Target, an MSP domain-containing protein from Ancylostoma ceylanicum: MRIPIREDTIIAKKLPISNPYSIPRTFRISSSRPEIVEVGEEVLNINGLGSTTTTLYFNNVVRSPVRFEVLIFVFNAESGQQEETIMLNVTFTEE

Starting nanobody (VHH): QVQLQESGGGLVQPGGSLRLSCAASGTSSSLYVMGWYRQAPGKERELVASIFKRDRTKYAESVEGRFTISRDNVKNTLYLQMNSLKPEDTAMYYCRDYKYDSWGQGTQVTVSS

Folding the sequences together gives this model.
């Protein structure tokens, strides 16, 4: 995911999260690098086979063009099982 | 959508202090990441301070040690405590929410003897 941001700002993007189960489920969302990509809504209650969004906040921590690999983990809140891992290849560019 | 309303600006002498407030309304969702910006005459709007989840903060180099960003999640209000004010801090100050990409109308801070 390429994010063109100014050196001195933060960008918010929505990330869709789907419930693959036929009954309502609660998921926990976390980031491997919260200082670079921070998850807003960390707990999502999603109807069966439904979807919702969480907000990702992209923060340029180094004020220069850089790339980061950031993992977004989706956990089943009840079991603690990892349901999904989303890899973000985050590139900050000055424009 | 969210509405942001700044207050607390004014005229102060160098070395003085002001506390800016930004009241957020129109949403029941938490505003996790917010910031203060300023714009001086003839200059571009610049980031002054940001606040993140767990009250992590980030400051522009020119204000670090003098300004403190904070918030009250119960009142849904963002603050900027400005101490040891200098003439170069004179600007219109704006609060910003990144989730909805919303800005307040601004509050003027003037530092002059």
């Amino acid at each position: 995911m390429r994010i063109p941001i100014r050196e001195d700002t933060i960008i918010a993007k929505k990330l869709p999260i789907s419930n693959p189960y036929s009954i309502p489920r609660t998921f926990r969302i976390s980031s491997s690098r919260p200082e670079i990509v921070e998850v807003g809504e960390e707990v999502l209650n999603i109807n069966g086979l439904g979807s919702t969004t969480t907000t990702l906040y992209f923060n340029n921590v180094v004020r220069s063009p850089v790339r980061f690999e950031v993992l977004i983990f989706v956990f089943n809140a009840e079991s603690g099982q990892q349901e999904e891992t989303i890899m973000l290849n985050v590139t900050f560019t000055e424009e | 959508q969210v509405q942001l309303q700044e207050s607390g600006g004014g005229l102060v002498q160098p070395g003085g202090s002001l506390r800016l407030s930004c009241a957020a309304s129109g949403t029941s969702s938490s505003l996790y990441v917010m910031g203060w910006y300023r714009q001086a005459p003839g200059k571009e709007r610049e980031l002054v301070a940001s606040i993140f989840k767990r009250d992590r903060t980030k400051y522009a180099e020119s204000v670090e040690g003098r300004f403190t960003i904070s918030r009250d999640n119960v009142k849904n209000t963002l603050y900027l405590q400005m101490n040891s004010l200098k003439p170069e801090d004179t600007a219109m100050y704006y609060c910003r929410d990144y989730k909805y990409d919303s800005w307040g109308q601004g509050t003027q801070v003037t530092v002059s003897s």

The site comprised target strand residues, including Ile10, Glu38, Val39 and Tyr57, and neighboring loop residues such as Asp8, Gly40 and Glu41. In the starting nanobody, Tyr32, Val33, Phe52 and Tyr98 packed against this surface, while Lys53, Arg56 and Lys99 paired with target glutamates. Numbering is sequential along each chain rather than by an antibody scheme. All structures and effects reported here are model predictions, plausible but untested by experiment. Each variant was compared with its parent, the best design up to that point.

F52H/R56F/K58A, all in CDR2, was predicted to destabilize the complex severely. The parent's Phe52 had packed on target Ile10 and Asn59, and its Arg56 had formed a salt bridge with target Glu38. No reliable binding geometry emerged, although removing Lys58 eliminated a potential repulsion from target Arg63.

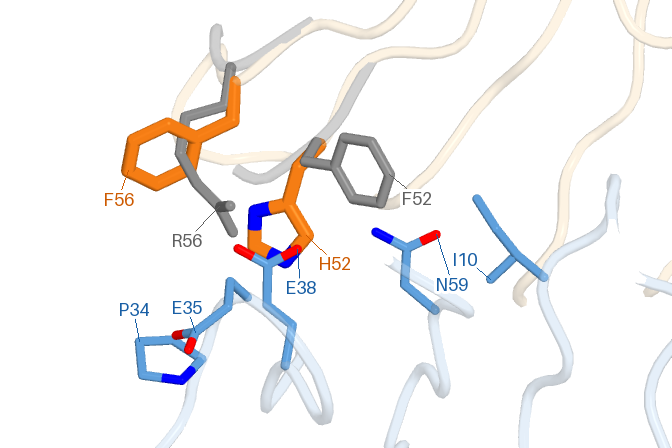
F52H and R56F laid onto the parent's pose near target Ile10, Glu38 and Asn59, with old side chains gray, new ones orange and target residues blue. Throughout, dashed lines are the polar contacts of just the one model drawn; a bond that most other predictions lack is treated as absent in the text.

V33W, in CDR1, was computed to be highly unfavorable. Val33 had rested against target Ile10 and Tyr57, and with tryptophan there the nanobody could not be placed with confidence. The indole was probably too large for that space.

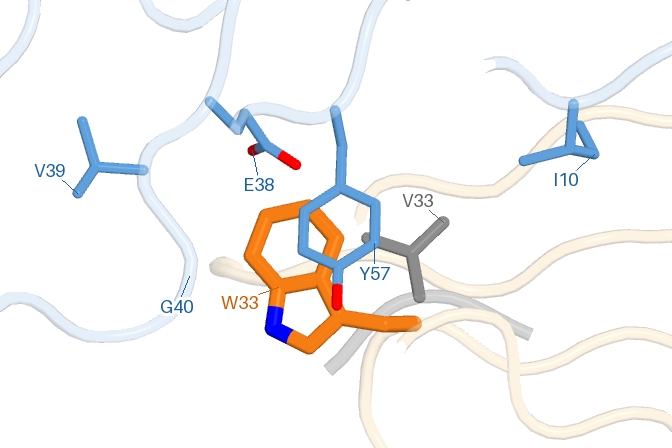
V33W with target Ile10, Glu38 and Tyr57.

For V33G/K58F/R96S, a large destabilization was predicted, with no dependable pose. Glycine removed the side chain packing on target Ile10 and Tyr57, a plausible cause, whereas Arg96 in CDR3 had only grazed Ile10. The three effects could not be separated.

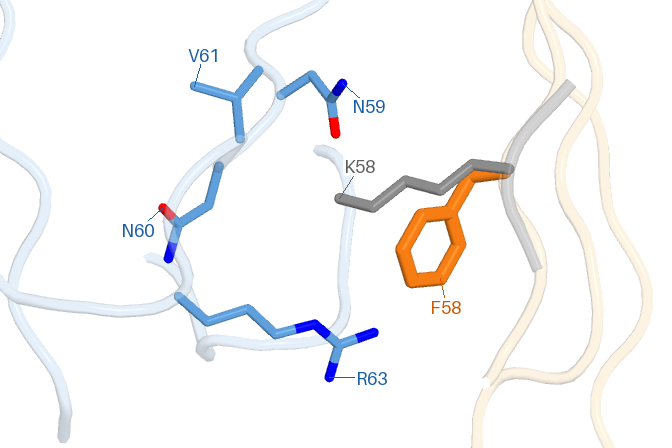
K58F laid onto the parent's pose near target Asn59, Asn60 and Arg63.

S50I/F52K/K53N was computed to be strongly unfavorable, and its binding mode was unresolved. It enlarged Ser50 at the edge of target Ile10, put a charge where Phe52 had packed on that residue, and removed the Lys53 salt bridge to target Glu42.

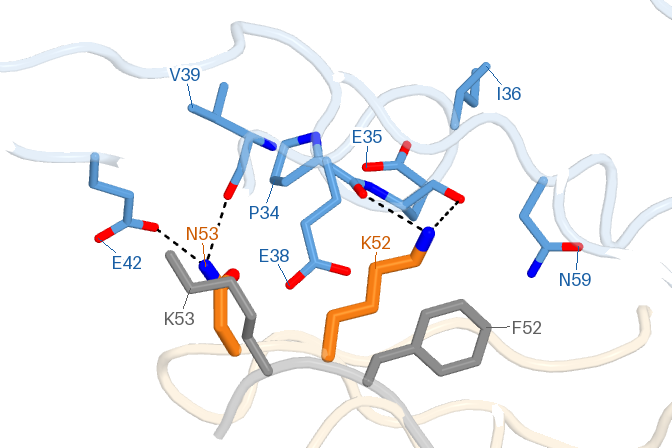
K53N and F52K with target Glu38, Val39, Glu42 and Asn59.

R96Y left predicted stability essentially unchanged. Tyrosine made no persistent target contact in place of the arginine's marginal one with Ile10, and a new backbone hydrogen bond from nanobody Lys53 to target Glu38 brought no evident gain. The parent was kept.

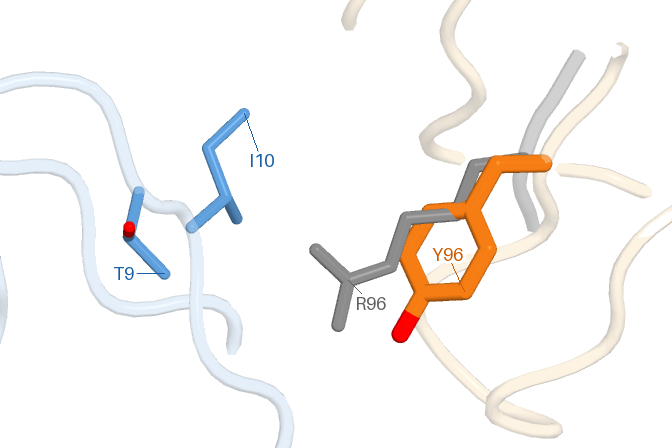
R96Y with target Thr9 and Ile10.

K99Y, in CDR3, was predicted to destabilize the complex greatly. Lys99 had packed on target Tyr57 and formed a salt bridge with Glu41. The variant had no well-defined pose, suggesting that an aromatic ring could not substitute for the charge pair.

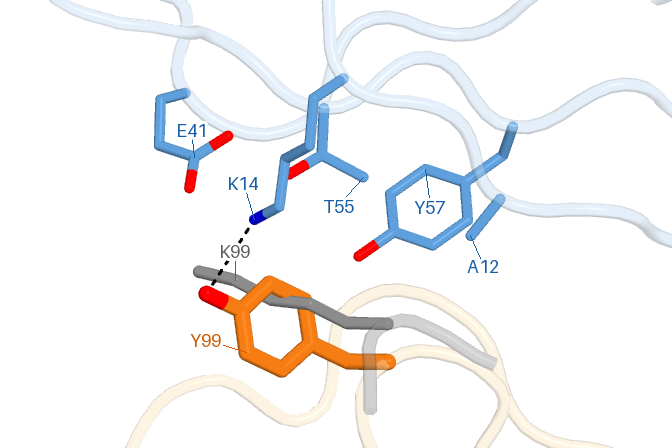
K99Y with target Lys14, Glu41 and Tyr57.

Y32Q/F52M/K53N was computed to be favorable and became the parent. Gln32 kept the tyrosine's packing on target Gly40 and Tyr57, lost that on Glu41, and added a hydrogen bond to Tyr57. Met52 still covered target Ile10 but touched Glu38 instead of Asn59. Asn53 gave up the salt bridge to target Glu42 and the hydrogen bond to Gly40, kept one to the Val39 backbone, and made a backbone hydrogen bond to Glu38. The gain could not be assigned to any one mutation.

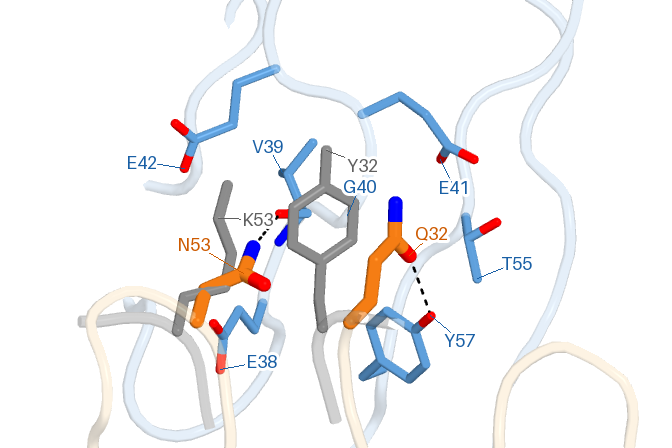
K53N and Y32Q with target Glu38, Val39, Gly40 and Tyr57.

R54K/K58T/Y98L was predicted to destabilize the complex markedly. Lys54 only brushed target Glu42, with which the arginine had paired, while Thr58 preserved a hydrogen bond to target Asn59. Leu98 reached target Ile10 but no longer Tyr57. The nanobody shifted, gaining packing on target Ile10 and Pro34 through Leu47 and Arg56, but Gln32 lost its hold on Gly40 and Tyr57. Weaker engagement of Tyr57 may explain the result.

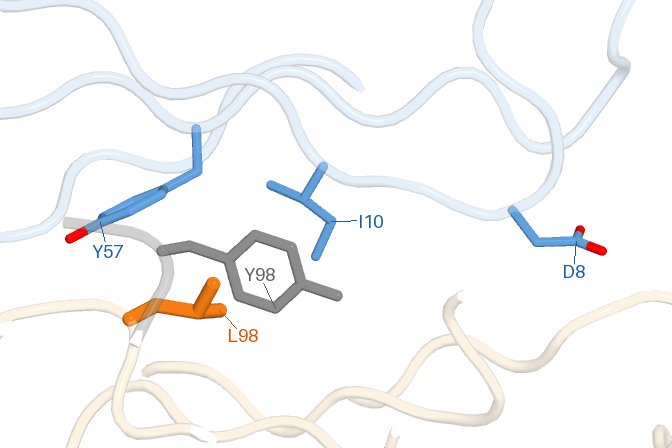
Y98L with target Asp8, Ile10 and Tyr57.

The computed effect of S50Y/R96P/Y98L was very unfavorable, and no credible pose remained. It removed the aromatic ring at position 98 and the salt bridge that Arg96 made with target Asp8 in this parent. Proline may also have distorted the base of CDR3.

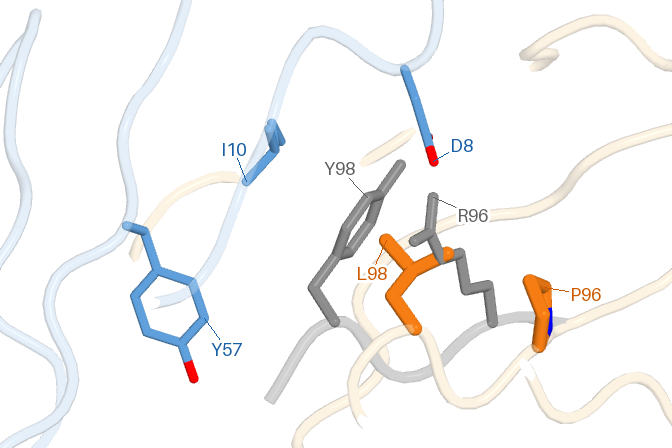
Y98L and R96P laid onto the parent's pose near target Asp8, Ile10 and Tyr57.

N53S was computed to be neutral and was not retained. Serine kept the backbone hydrogen bond to target Glu38 and added another bond to that residue, but lost the packing there and the bond to Val39. Nanobody Arg54 also gained a backbone hydrogen bond to Glu38, and the changes apparently balanced.

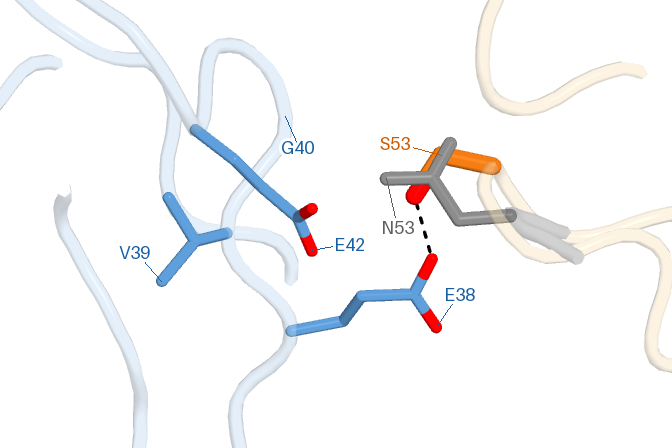
N53S with target Glu38, Val39 and Gly40.

A major destabilization was predicted for V33L/S50Q/R56N, whose placement on the target was uncertain. It lengthened two side chains next to target Ile10, which may have caused crowding, and removed the Arg56 salt bridge to target Glu38.

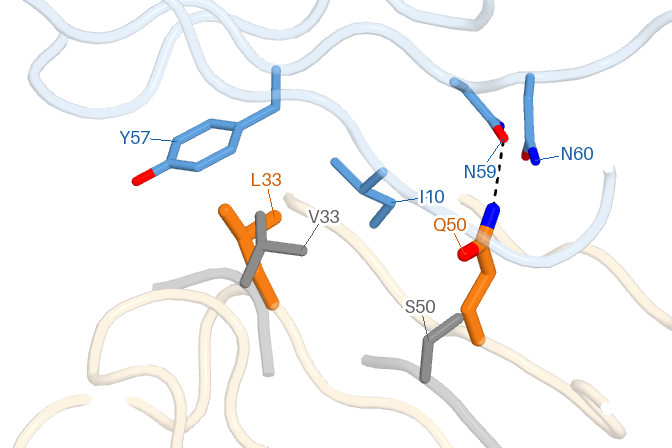
V33L and S50Q with target Ile10, Tyr57 and Asn59.

With N53H, predicted stability was about the same, and the parent stayed. Histidine kept the asparagine's contacts with target Glu38 and Val39 and added packing and a hydrogen bond at Gly40. These extra contacts yielded no advantage, suggesting a tolerant position.

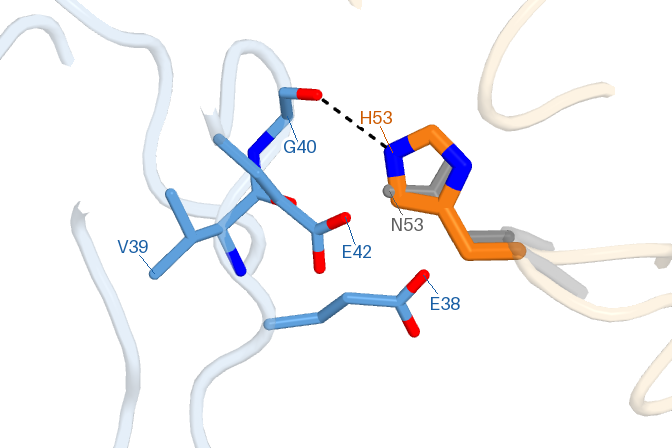
N53H with target Glu38, Val39 and Gly40.

S50G/R54G/K58G was computed to be deeply unfavorable and gave no trustworthy pose. The Arg54 salt bridge to target Glu42 and the Lys58 hydrogen bond to target Asn59 were both removed, and three glycines may have made CDR2 too flexible.

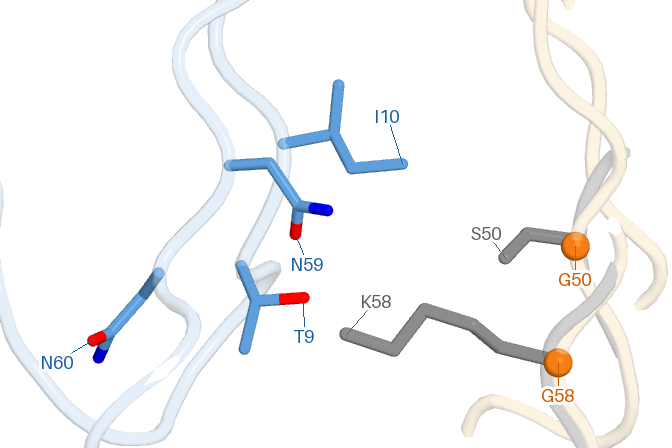
K58G and S50G laid onto the parent's pose near target Ile10, Asn59 and Asn60.

S50N was predicted to stabilize the complex and was carried forward. Serine had made only glancing contact with target Ile10, whereas asparagine packed against it. This isolated mutation suggested that a modest increase in size filled a gap.

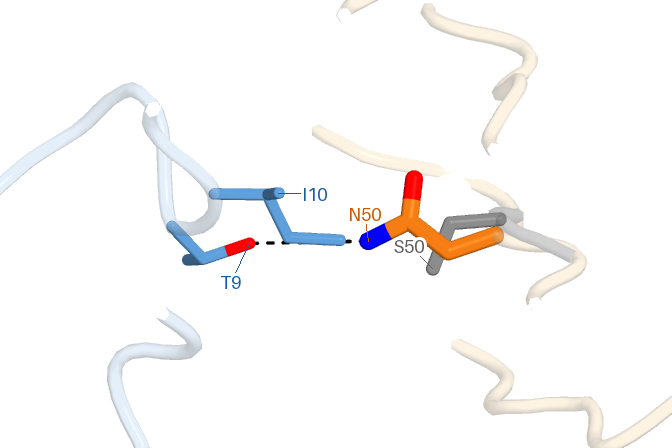
S50N with target Thr9 and Ile10.

N53V/R56I/Y98W was computed to be favorable and replaced the parent. Val53 kept its packing and backbone hydrogen bond at target Glu38, and exchanged hydrogen bonds to Val39 and Gly40 for packing on Tyr57. Ile56 abandoned the Glu38 salt bridge and made no lasting contact. Trp98 retained packing on target Ile10 and Tyr57 and added a hydrogen bond to the Ile10 backbone, as an indole NH can. The pose shifted, bringing Met52 against target Glu38 and Asn59 and Arg54 against Pro34, while Arg54 left Glu42 and Lys99 left Tyr57. Packing and backbone recognition together seemed to outweigh the lost charge pairs.

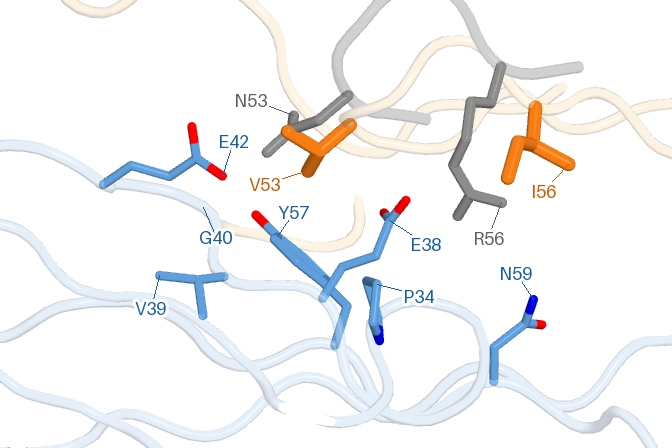
N53V and R56I with target Pro34, Glu38, Val39 and Tyr57.

K99I was predicted to destabilize the complex sharply, leaving no convincing pose. The salt bridge to target Glu41 had been the lysine's only contact in this parent. As with tyrosine, the missing positive charge was the likely cause.

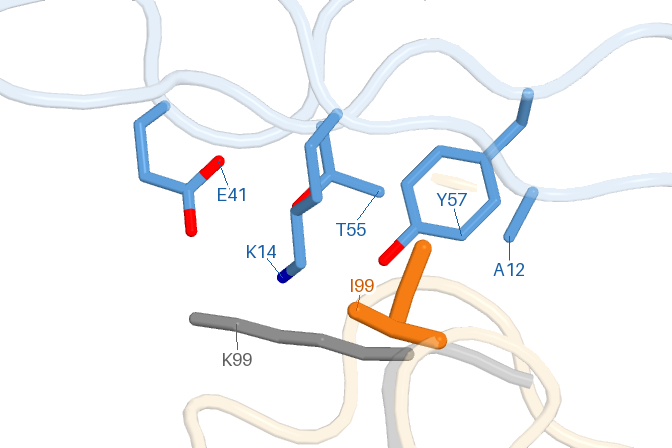
K99I laid onto the parent's pose near target Lys14, Glu41 and Tyr57.

M52F/V53R/W98Y was computed to be unfavorable. Phe52 lost packing on target Glu38, and Tyr98 lost the hydrogen bond to the Ile10 backbone. Arg53 reached target Gly40 and Glu42 but gave up Tyr57 and the backbone hydrogen bond to Glu38. Arg54 likewise moved from target Pro34 and Glu38 to Glu42, and Lys99 regained Tyr57. Salt bridges to Glu42 apparently did not compensate for the losses.

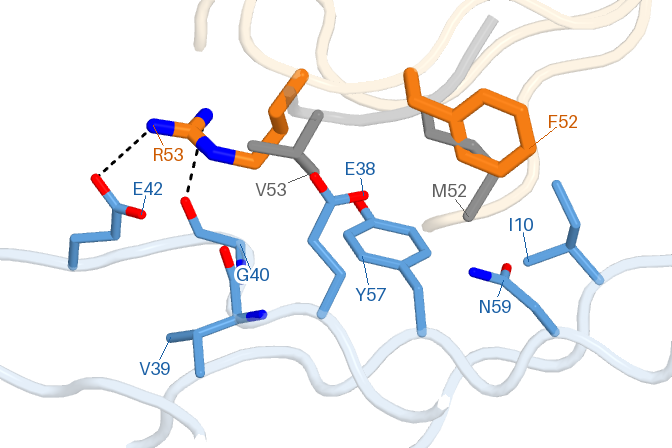
V53R and M52F with target Ile10, Glu38, Glu42 and Tyr57.

Q32K/R54F/K99W was predicted to destabilize the complex drastically, and no pose could be assigned reliably. It replaced Gln32, hydrogen-bonded to target Gly40 and Tyr57, and Arg54, which lay against Pro34 and Glu38. It also removed the salt bridge to target Glu41, which alone might have sufficed.

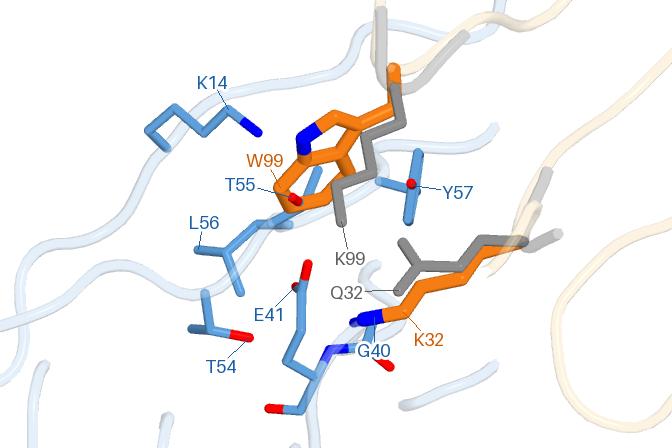
K99W and Q32K laid onto the parent's pose near target Gly40, Glu41 and Tyr57.

For Q32R, the computed effect was unfavorable. Arginine kept the hydrogen bond to the target Gly40 backbone and gained a salt bridge with Glu42, but lost the packing on Gly40 and both the packing and hydrogen bond at Tyr57. Those close contacts were probably worth more than the charge pair.

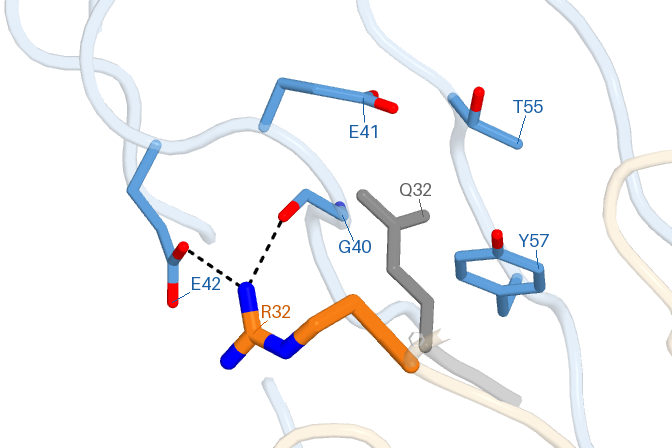
Q32R with target Gly40, Glu42 and Tyr57.

The best design was therefore the N53V/R56I/Y98W variant, which carried Y32Q/S50N/F52M/K53V/R56I/Y98W relative to the start. It was predicted to form a far more stable complex than the starting nanobody, with a confidently modelled interface.

Final sequence: QVQLQESGGGLVQPGGSLRLSCAASGTSSSLQVMGWYRQAPGKERELVANIMVRDITKYAESVEGRFTISRDNVKNTLYLQMNSLKPEDTAMYYCRDWKYDSWGQGTQVTVSS

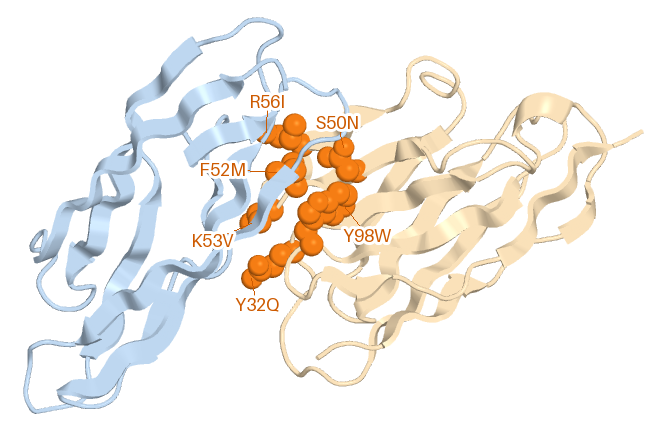
The final complex, with the target pale blue, the nanobody pale orange and side chains differing from the start as orange spheres.

Overall, the predictions favored a binder that packed closely around target Ile10 and Tyr57. Compact Val33 and a large aromatic at position 98 contacted both, with tryptophan also hydrogen-bonding to the Ile10 backbone. Mid-sized Asn50 and flexible Met52 completed the packing on Ile10. Glutamine at position 32 bridged target Gly40 and Tyr57, and Lys99 supplied a positive charge for target Glu41. Nanobody positions 53 and 54 engaged target Glu38 through backbone hydrogen bonds, with position 53 accepting several side chains. Framework Leu47 and CDR2 Lys58 contacted target Asp8 and Glu7 at the margin.

The predictions disfavored a bulky residue at position 33, an uncharged one at 99, and trading contact with target Tyr57 for salt bridges to Glu42. Leucine at position 98 and multiple glycines in CDR2 also accompanied large predicted losses, although only in combination with other mutations.